# Side-chain preferences at a nanobody interface with ChaB

The target was the cation transport regulator ChaB from Alphaproteobacteria, or possibly one domain of it. The site was largely helical, combining charged and hydrophobic side chains with adjoining loops and the N-terminus.

Target sequence: MTFRRNTELPESVKRCLPSPAQDIYRSAFNHTWQACRSPEARQALQRERLAHKVAWAAVRRRYEPDDGGWRPKH

Starting nanobody (VHH): EVQLVESGGGVVQPGGSLRLSCAASGFIFSDYSYAWYRQAAGIERELIASILVSGKAYYVDSVKGRFTISRDNSENTMYLQMNSLRAEDTGLYYCARSDIYSDRDFYWGQGTLVTVSS

Predicted structure:
Amino acid sequence: MTFRRNTELPESVKRCLPSPAQDIYRSAFNHTWQACRSPEARQALQRERLAHKVAWAAVRRRYEPDDGGWRPKH
Amino acid sequence: EVQLVESGGGVVQPGGSLRLSCAASGFIFSDYSYAWYRQAAGIERELIASILVSGKAYYVDSVKGRFTISRDNSENTMYLQMNSLRAEDTGLYYCARSDIYSDRDFYWGQGTLVTVSS
């Protein structure tokens, strides 16, 4: 499972992140997902949760929450 | 408020079929992954199937080939089609939503009972 386009990202991600932050999210998610290769039912849920956590961490390195959205850090 | 409501349980003969539904409200349904768990008397809940945001489905070996998990994002509903039912499939069936941001395992429904008996 990977996201080929930002339009495939979760609605909560698309709604609050600007396009460059969505690119960061998608890239980090896809990389993390592909690095974990075991597709059993329990592991698939945990694999997805990890990929989302890593994607948000990658966004937080360069972006911070703002009123209703996210903006680049200074 | 997050709500998950299971339905479709009942009594069925071995070899029979049932379809369970999990109606969801209080959140963006399409953003999450879902699972079905079951609990037989005196046993902890066990994961039987999961379905990811992408629609990709995964199964434990004991149900593989007999059960099909699915989701309909337009109806905010997850399903479990259970075919070739066996006595050991008897139990209380729970739907669950995976939480992306917390250490909590899942948000749970209240369960629907499936009894397989001749």

All structures and binding outcomes described here were computed, and none was measured. Each mutant was built on, and compared with, the best design so far, termed the incumbent. Numbering is sequential along each chain rather than by an antibody scheme, and residues belong to the binder unless assigned to the target.

## CDR1 and the base of CDR3

With D31N in place, the binder was predicted to underperform the starting design. D31 had rested against target P10 and E11, hydrogen-bonding to the backbone of target E11 and S12 and to the S12 side chain. The mutant could not be placed reliably, so a need for the carboxylate could only be inferred.

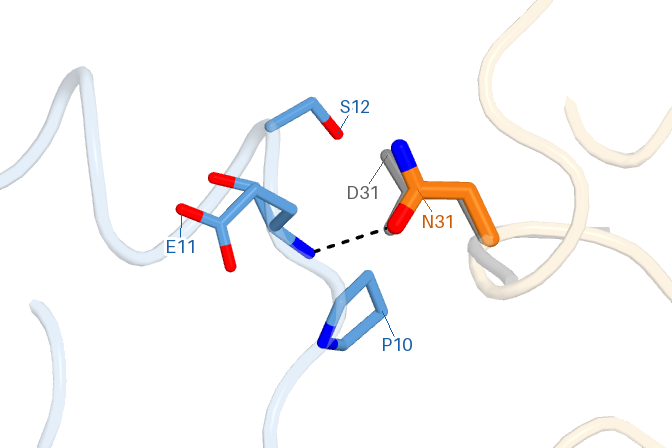
D31N beside target P10, E11 and S12, with the old side chain in gray, the new one in orange and target residues in blue. Dashes in these pictures mark polar contacts in a single prediction; the text follows the consensus of the predictions, so the two can differ.

Under S30G+D31F+S33T, the modelled interaction was strongly disfavoured. S30 had only grazed target E11, whereas D31 had supplied its hydrogen bonds and S33 had bonded to target E48. Phenylalanine cannot reproduce the aspartate's bonds, but no dependable pose emerged and no mutation could be singled out.

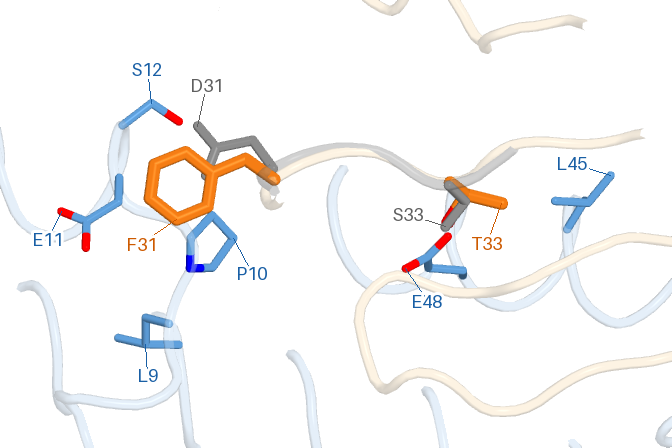
D31F and S33T laid onto the earlier design's pose, with target P10, E11, S12, L45 and E48.

For Y34N, the prediction was greatly reduced binding. Y34, in CDR1, had scarcely reached target L45, and the mutant's placement was uncertain. Direct contacts did not explain the loss; the ring may have supported the binder's own loops.

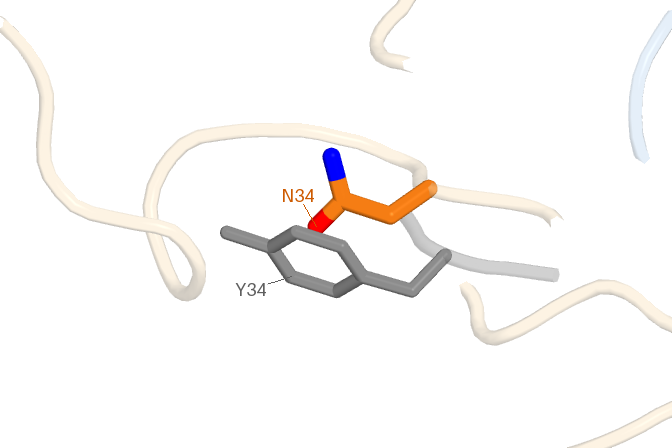
Y34N, with no target residue close enough to be drawn.

What S98A produced in the model was essentially unaltered binding. The CDR3 serine had brushed target R49, while alanine made no consistent contact. Y58 also lost its packing against target E40, at no evident cost.

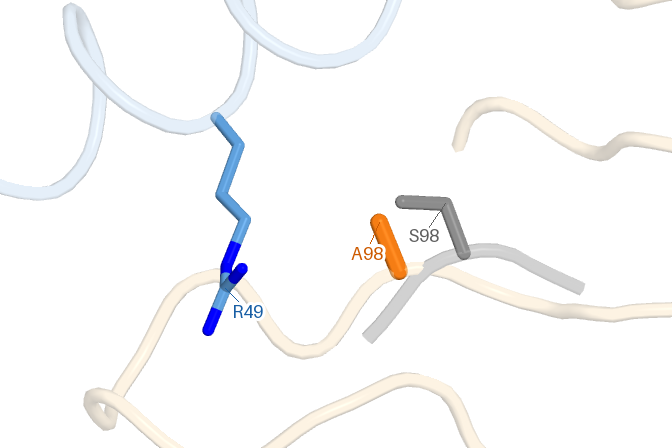
S98A beside target R49.

With D99E, predicted binding improved greatly, and this mutant became the incumbent. Position 99 kept its backbone hydrogen bond to target R49, while S98 and the D105 backbone gained bonds to that arginine. D105 also packed against it, although L52 lost contact with target L45. The longer side chain probably acted indirectly, by settling CDR3 around the arginine.

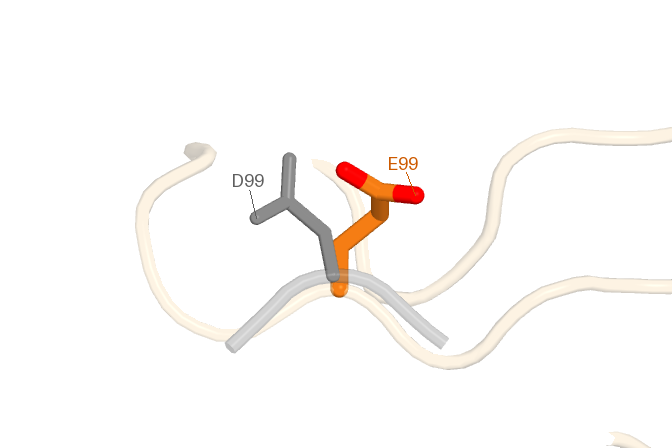
D99E, with no target residue near enough to be shown.

With D31N installed on this new incumbent, the design was expected to be a far inferior binder. Asparagine merely skimmed target E11, and the hydrogen bonds were gone. Since the side chains are similar in size, the likely difference was the carboxylate, which suits the exposed backbone NH groups at the start of a helix.

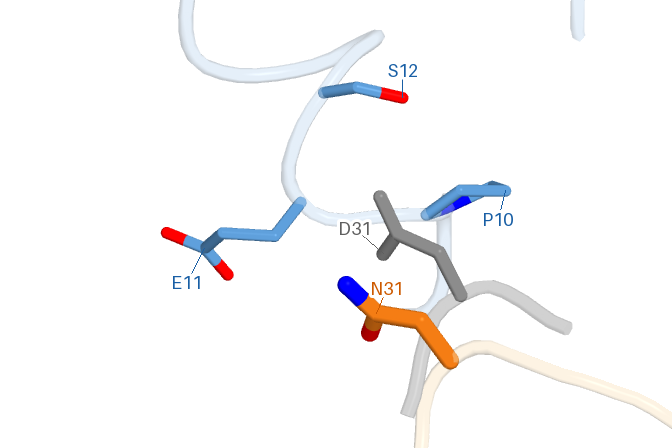
D31N in the D99E background, beside target P10, E11 and S12.

## CDR2 and the target's hydrophobic surface

With S50W+L52Q+S54L in place, the binder appeared in the model to fall far short of the incumbent. W50 lost the serine's hydrogen bond to the target A41 backbone and spread across target W33, A44, L45 and E48. Q52 kept only target M1, giving up W33 and A44, while L54 reached beyond target M1 to F3 and E8. The pose shifted and I28 left target E11, suggesting that the added bulk displaced the binder.

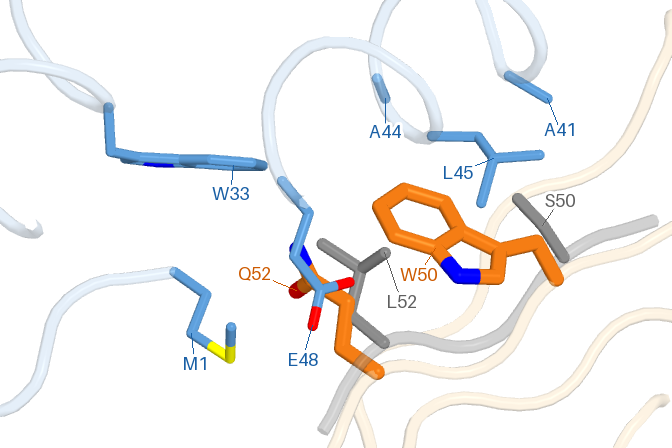
S50W and L52Q among target M1, W33, A41, A44, L45 and E48.

Under D31R+S50F+Y58V, interaction was predicted to be heavily disfavoured. The mutations removed the D31 carboxylate, the S50 hydroxyl and the ring that had covered target P39, A41 and A44. No reliable pose was obtained, and any of these losses could have contributed.

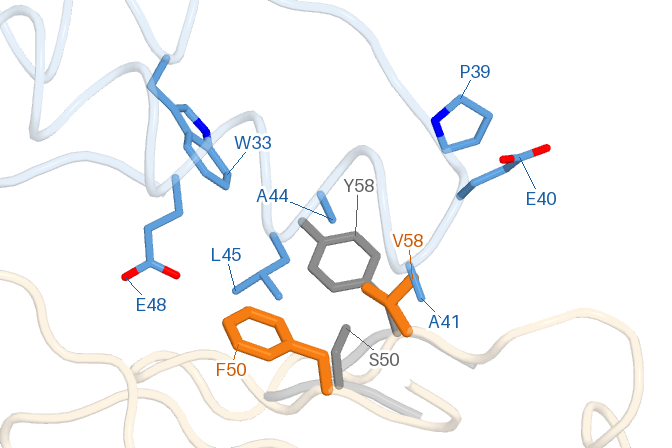
Y58V and S50F with target W33, P39, A41, A44 and L45.

The predicted effect of V53M was enhanced binding, and the mutation was carried forward. Valine had hardly met target M1 and E48, whereas methionine lay against target M1, F3 and P10. Its longer, flexible side chain apparently reached a hydrophobic patch that valine could not.

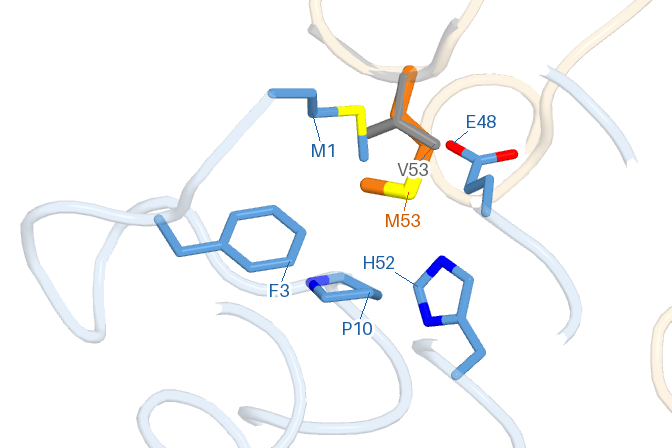
V53M with target M1, F3, P10, E48 and H52.

## Polar contacts across the CDRs

What D31S produced was much weaker computed binding. Serine still hydrogen-bonded to target S12, but lost the bond to the target E11 backbone and the packing on P10 and E11. Elsewhere, M53 exchanged target F3 for H52, and Y58 left target P39. A hydroxyl seemed to replace only part of the aspartate's function.

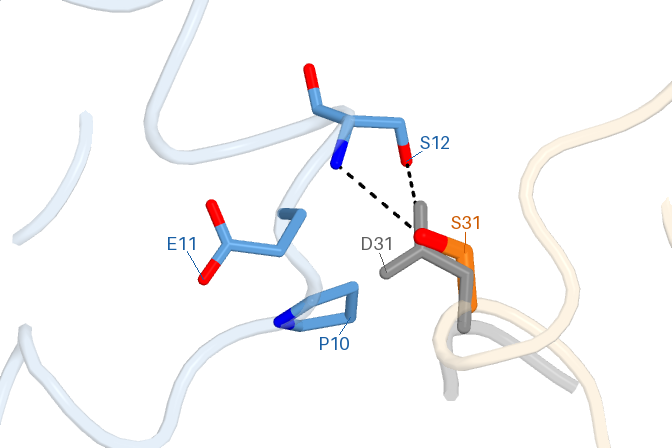
D31S beside target P10, E11 and S12.

For D31F+I100L+D105E, predicted binding deteriorated sharply relative to the incumbent. F31 lay on target E11 and S12 without hydrogen bonds, L100 touched target R49 as well as H52, and E105 traded target R49 for a salt bridge with target R42. I28, L52 and M53 each lost a packing contact. The earlier mutants made D31F the likeliest cause, although it was not isolated.

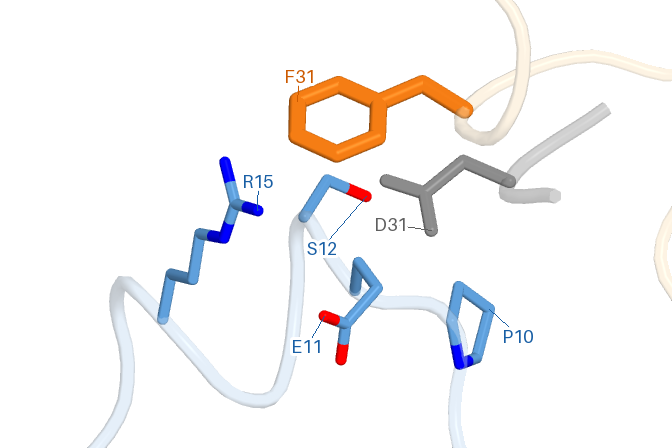
D31F beside target P10, E11, S12 and R15.

With S54D installed, the design was modelled as a roughly equivalent binder, and the incumbent stood. Both side chains lay against target M1, and the added charge found no evident partner.

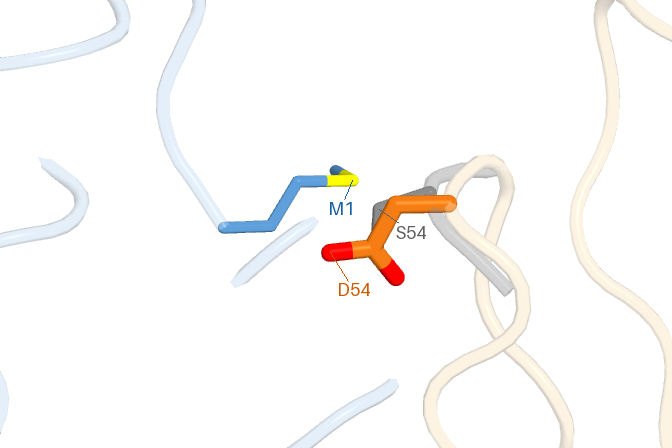
S54D beside target M1.

With S33A+S54N+D105E in place, the binder was predicted to outbind the incumbent, which it replaced. A33 gave up the hydrogen bond to target E48, N54 stayed on target M1, and E105 again left target R49 to pair with R42. S98 lost its bond to target R49, but I28 gained packing on target S12, S50 on target A41, and the I100 backbone bonded to target K53. Glutamate's longer reach plausibly helped, though the gain belonged to the combination.

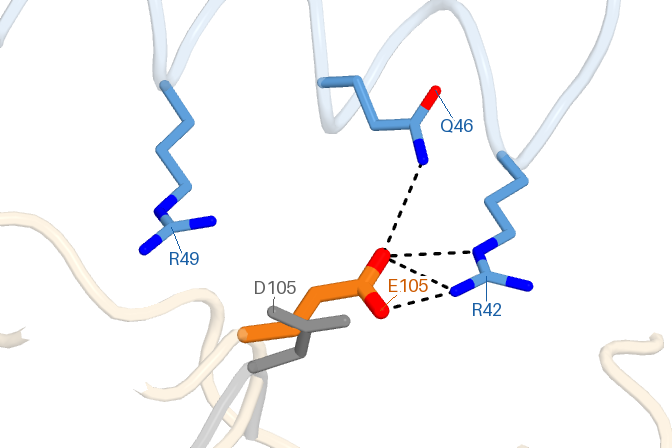
D105E with target R42, Q46 and R49.

## Side chains along the target's helical face

Under S50I+Y58N+E105R, the computed interaction was strongly disfavoured. I50 packed against the helix but could not hydrogen-bond to target A41, and N58 kept target A41 while losing A44. R105 forfeited the salt bridge, as expected of a charge matching that of target R42. L52 also withdrew from target M1, A44 and L45, suggesting a wider loosening.

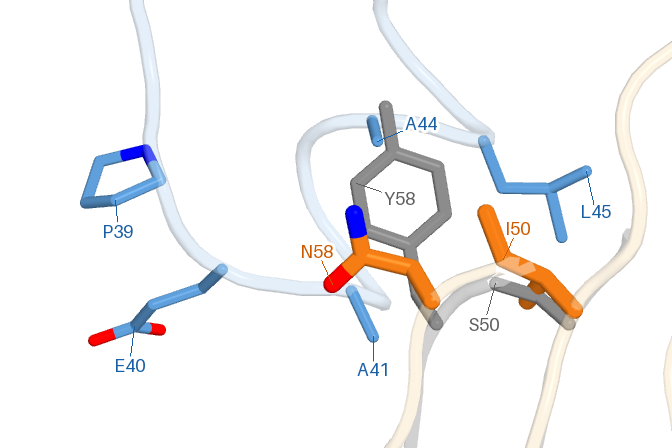
Y58N and S50I with target P39, E40, A41, A44 and L45.

For Y34H, the prediction was little change in binding, and tyrosine was retained. Either ring made only glancing contact with target L45. The S102 backbone lost its bond to target K53 without apparent penalty.

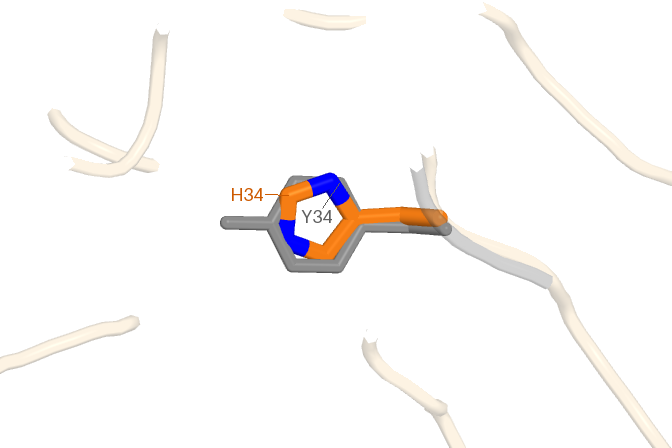
Y34H, with no target residue close enough to be drawn.

What Y32R+L52F+S102P produced was far weaker modelled binding. Y32 had grazed target E48, R32 found no steady partner, and F52 touched the same residues as leucine. Proline, which restricts the backbone and lacks its NH, met target W56 but lost the bonds to target R49 and K53. S50 also parted from target A41, and new contacts from S98 and I100 evidently did not compensate. The individual contributions remained unresolved.

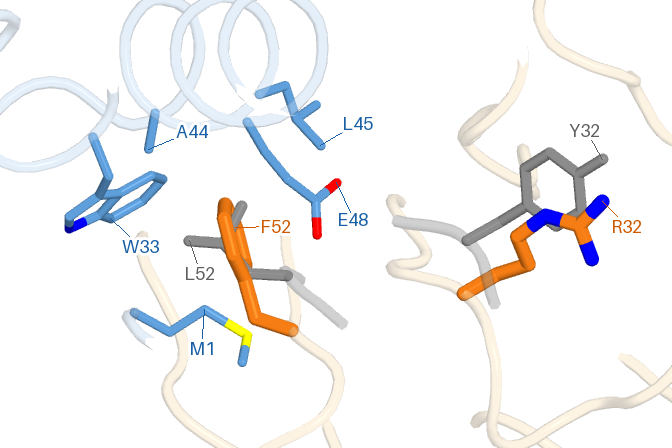
L52F and Y32R with target M1, W33, A44, L45 and E48.

When Y34N was made on this incumbent, predicted binding again deteriorated greatly. Contact with target L45 stayed marginal, but other contacts rearranged: I28 left target S12, S50 lost packing on target A41, and I100 traded its bond to target K53 for packing there and on R49. As histidine had been tolerated, an aromatic ring at position 34 probably helped to position the loops.

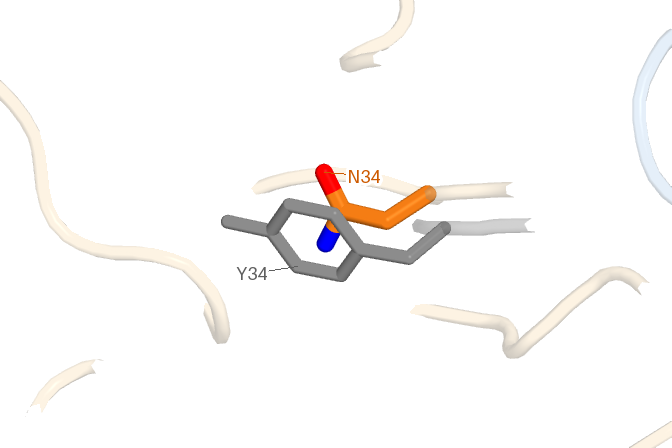
Y34N in the later background, with no target residue near enough to be shown.

With M53I+Y101F+R104N installed, the design was expected to be an inferior binder. I53 lay on target E48 and H52 instead of M1, F3 and P10. F101 packed against target K53 and W56 but lost the hydrogen bond to the latter, and N104 lost the backbone bond to target R49. Any of these changes could have mattered.

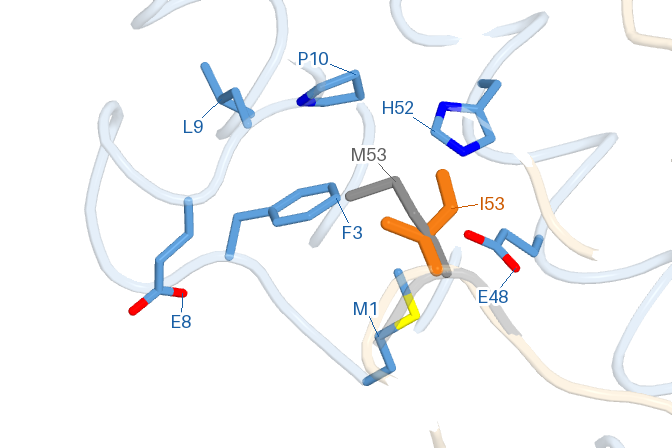
M53I with target M1, F3, P10, E48 and H52.

With E99Q in place, the binder was predicted roughly to match the incumbent, which was kept. Glutamine preserved the backbone bond to target R49, although I100 and S102 lost theirs to target K53, and R104 its bond to target R49. Side-chain length therefore seemed a better explanation than charge for the advantage over aspartate.

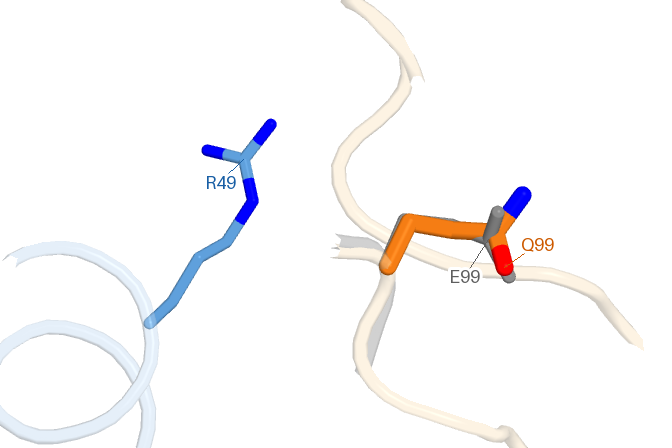
E99Q beside target R49.

## The interface as a whole

The best design carried S33A+V53M+S54N+D99E+D105E. It was predicted to bind far better than the start, and its interface was modelled with confidence.

Final sequence: EVQLVESGGGVVQPGGSLRLSCAASGFIFSDYAYAWYRQAAGIERELIASILMNGKAYYVDSVKGRFTISRDNSENTMYLQMNSLRAEDTGLYYCARSEIYSDREFYWGQGTLVTVSS

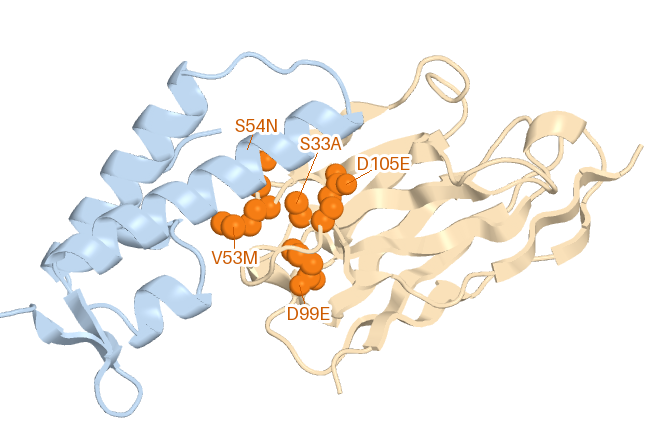
The final complex, with the target in pale blue, the binder in pale orange and side chains differing from the start as orange spheres.

In CDR1, the predictions favoured aspartate at position 31, facing target P10 to S12, and an aromatic ring at 34, probably as internal support. In CDR2 they favoured a long hydrophobic methionine at 53 for target M1, F3 and P10, while 54 accepted several small polar residues. The small, hydrogen-bonding S50, aliphatic L52 and aromatic Y58 covered the adjoining helical surface, though these were varied only in combinations.

In CDR3, the predictions favoured glutamate or glutamine at 99, a backbone able to bond to target R49 and, less certainly, Y101 against target W56 and E105 opposite target R42. They argued against replacing D31 or placing asparagine at 34 and, on evidence from combined mutations alone, against bulk at 50, loss of the ring at 58, proline at 102 and positive charge at 105.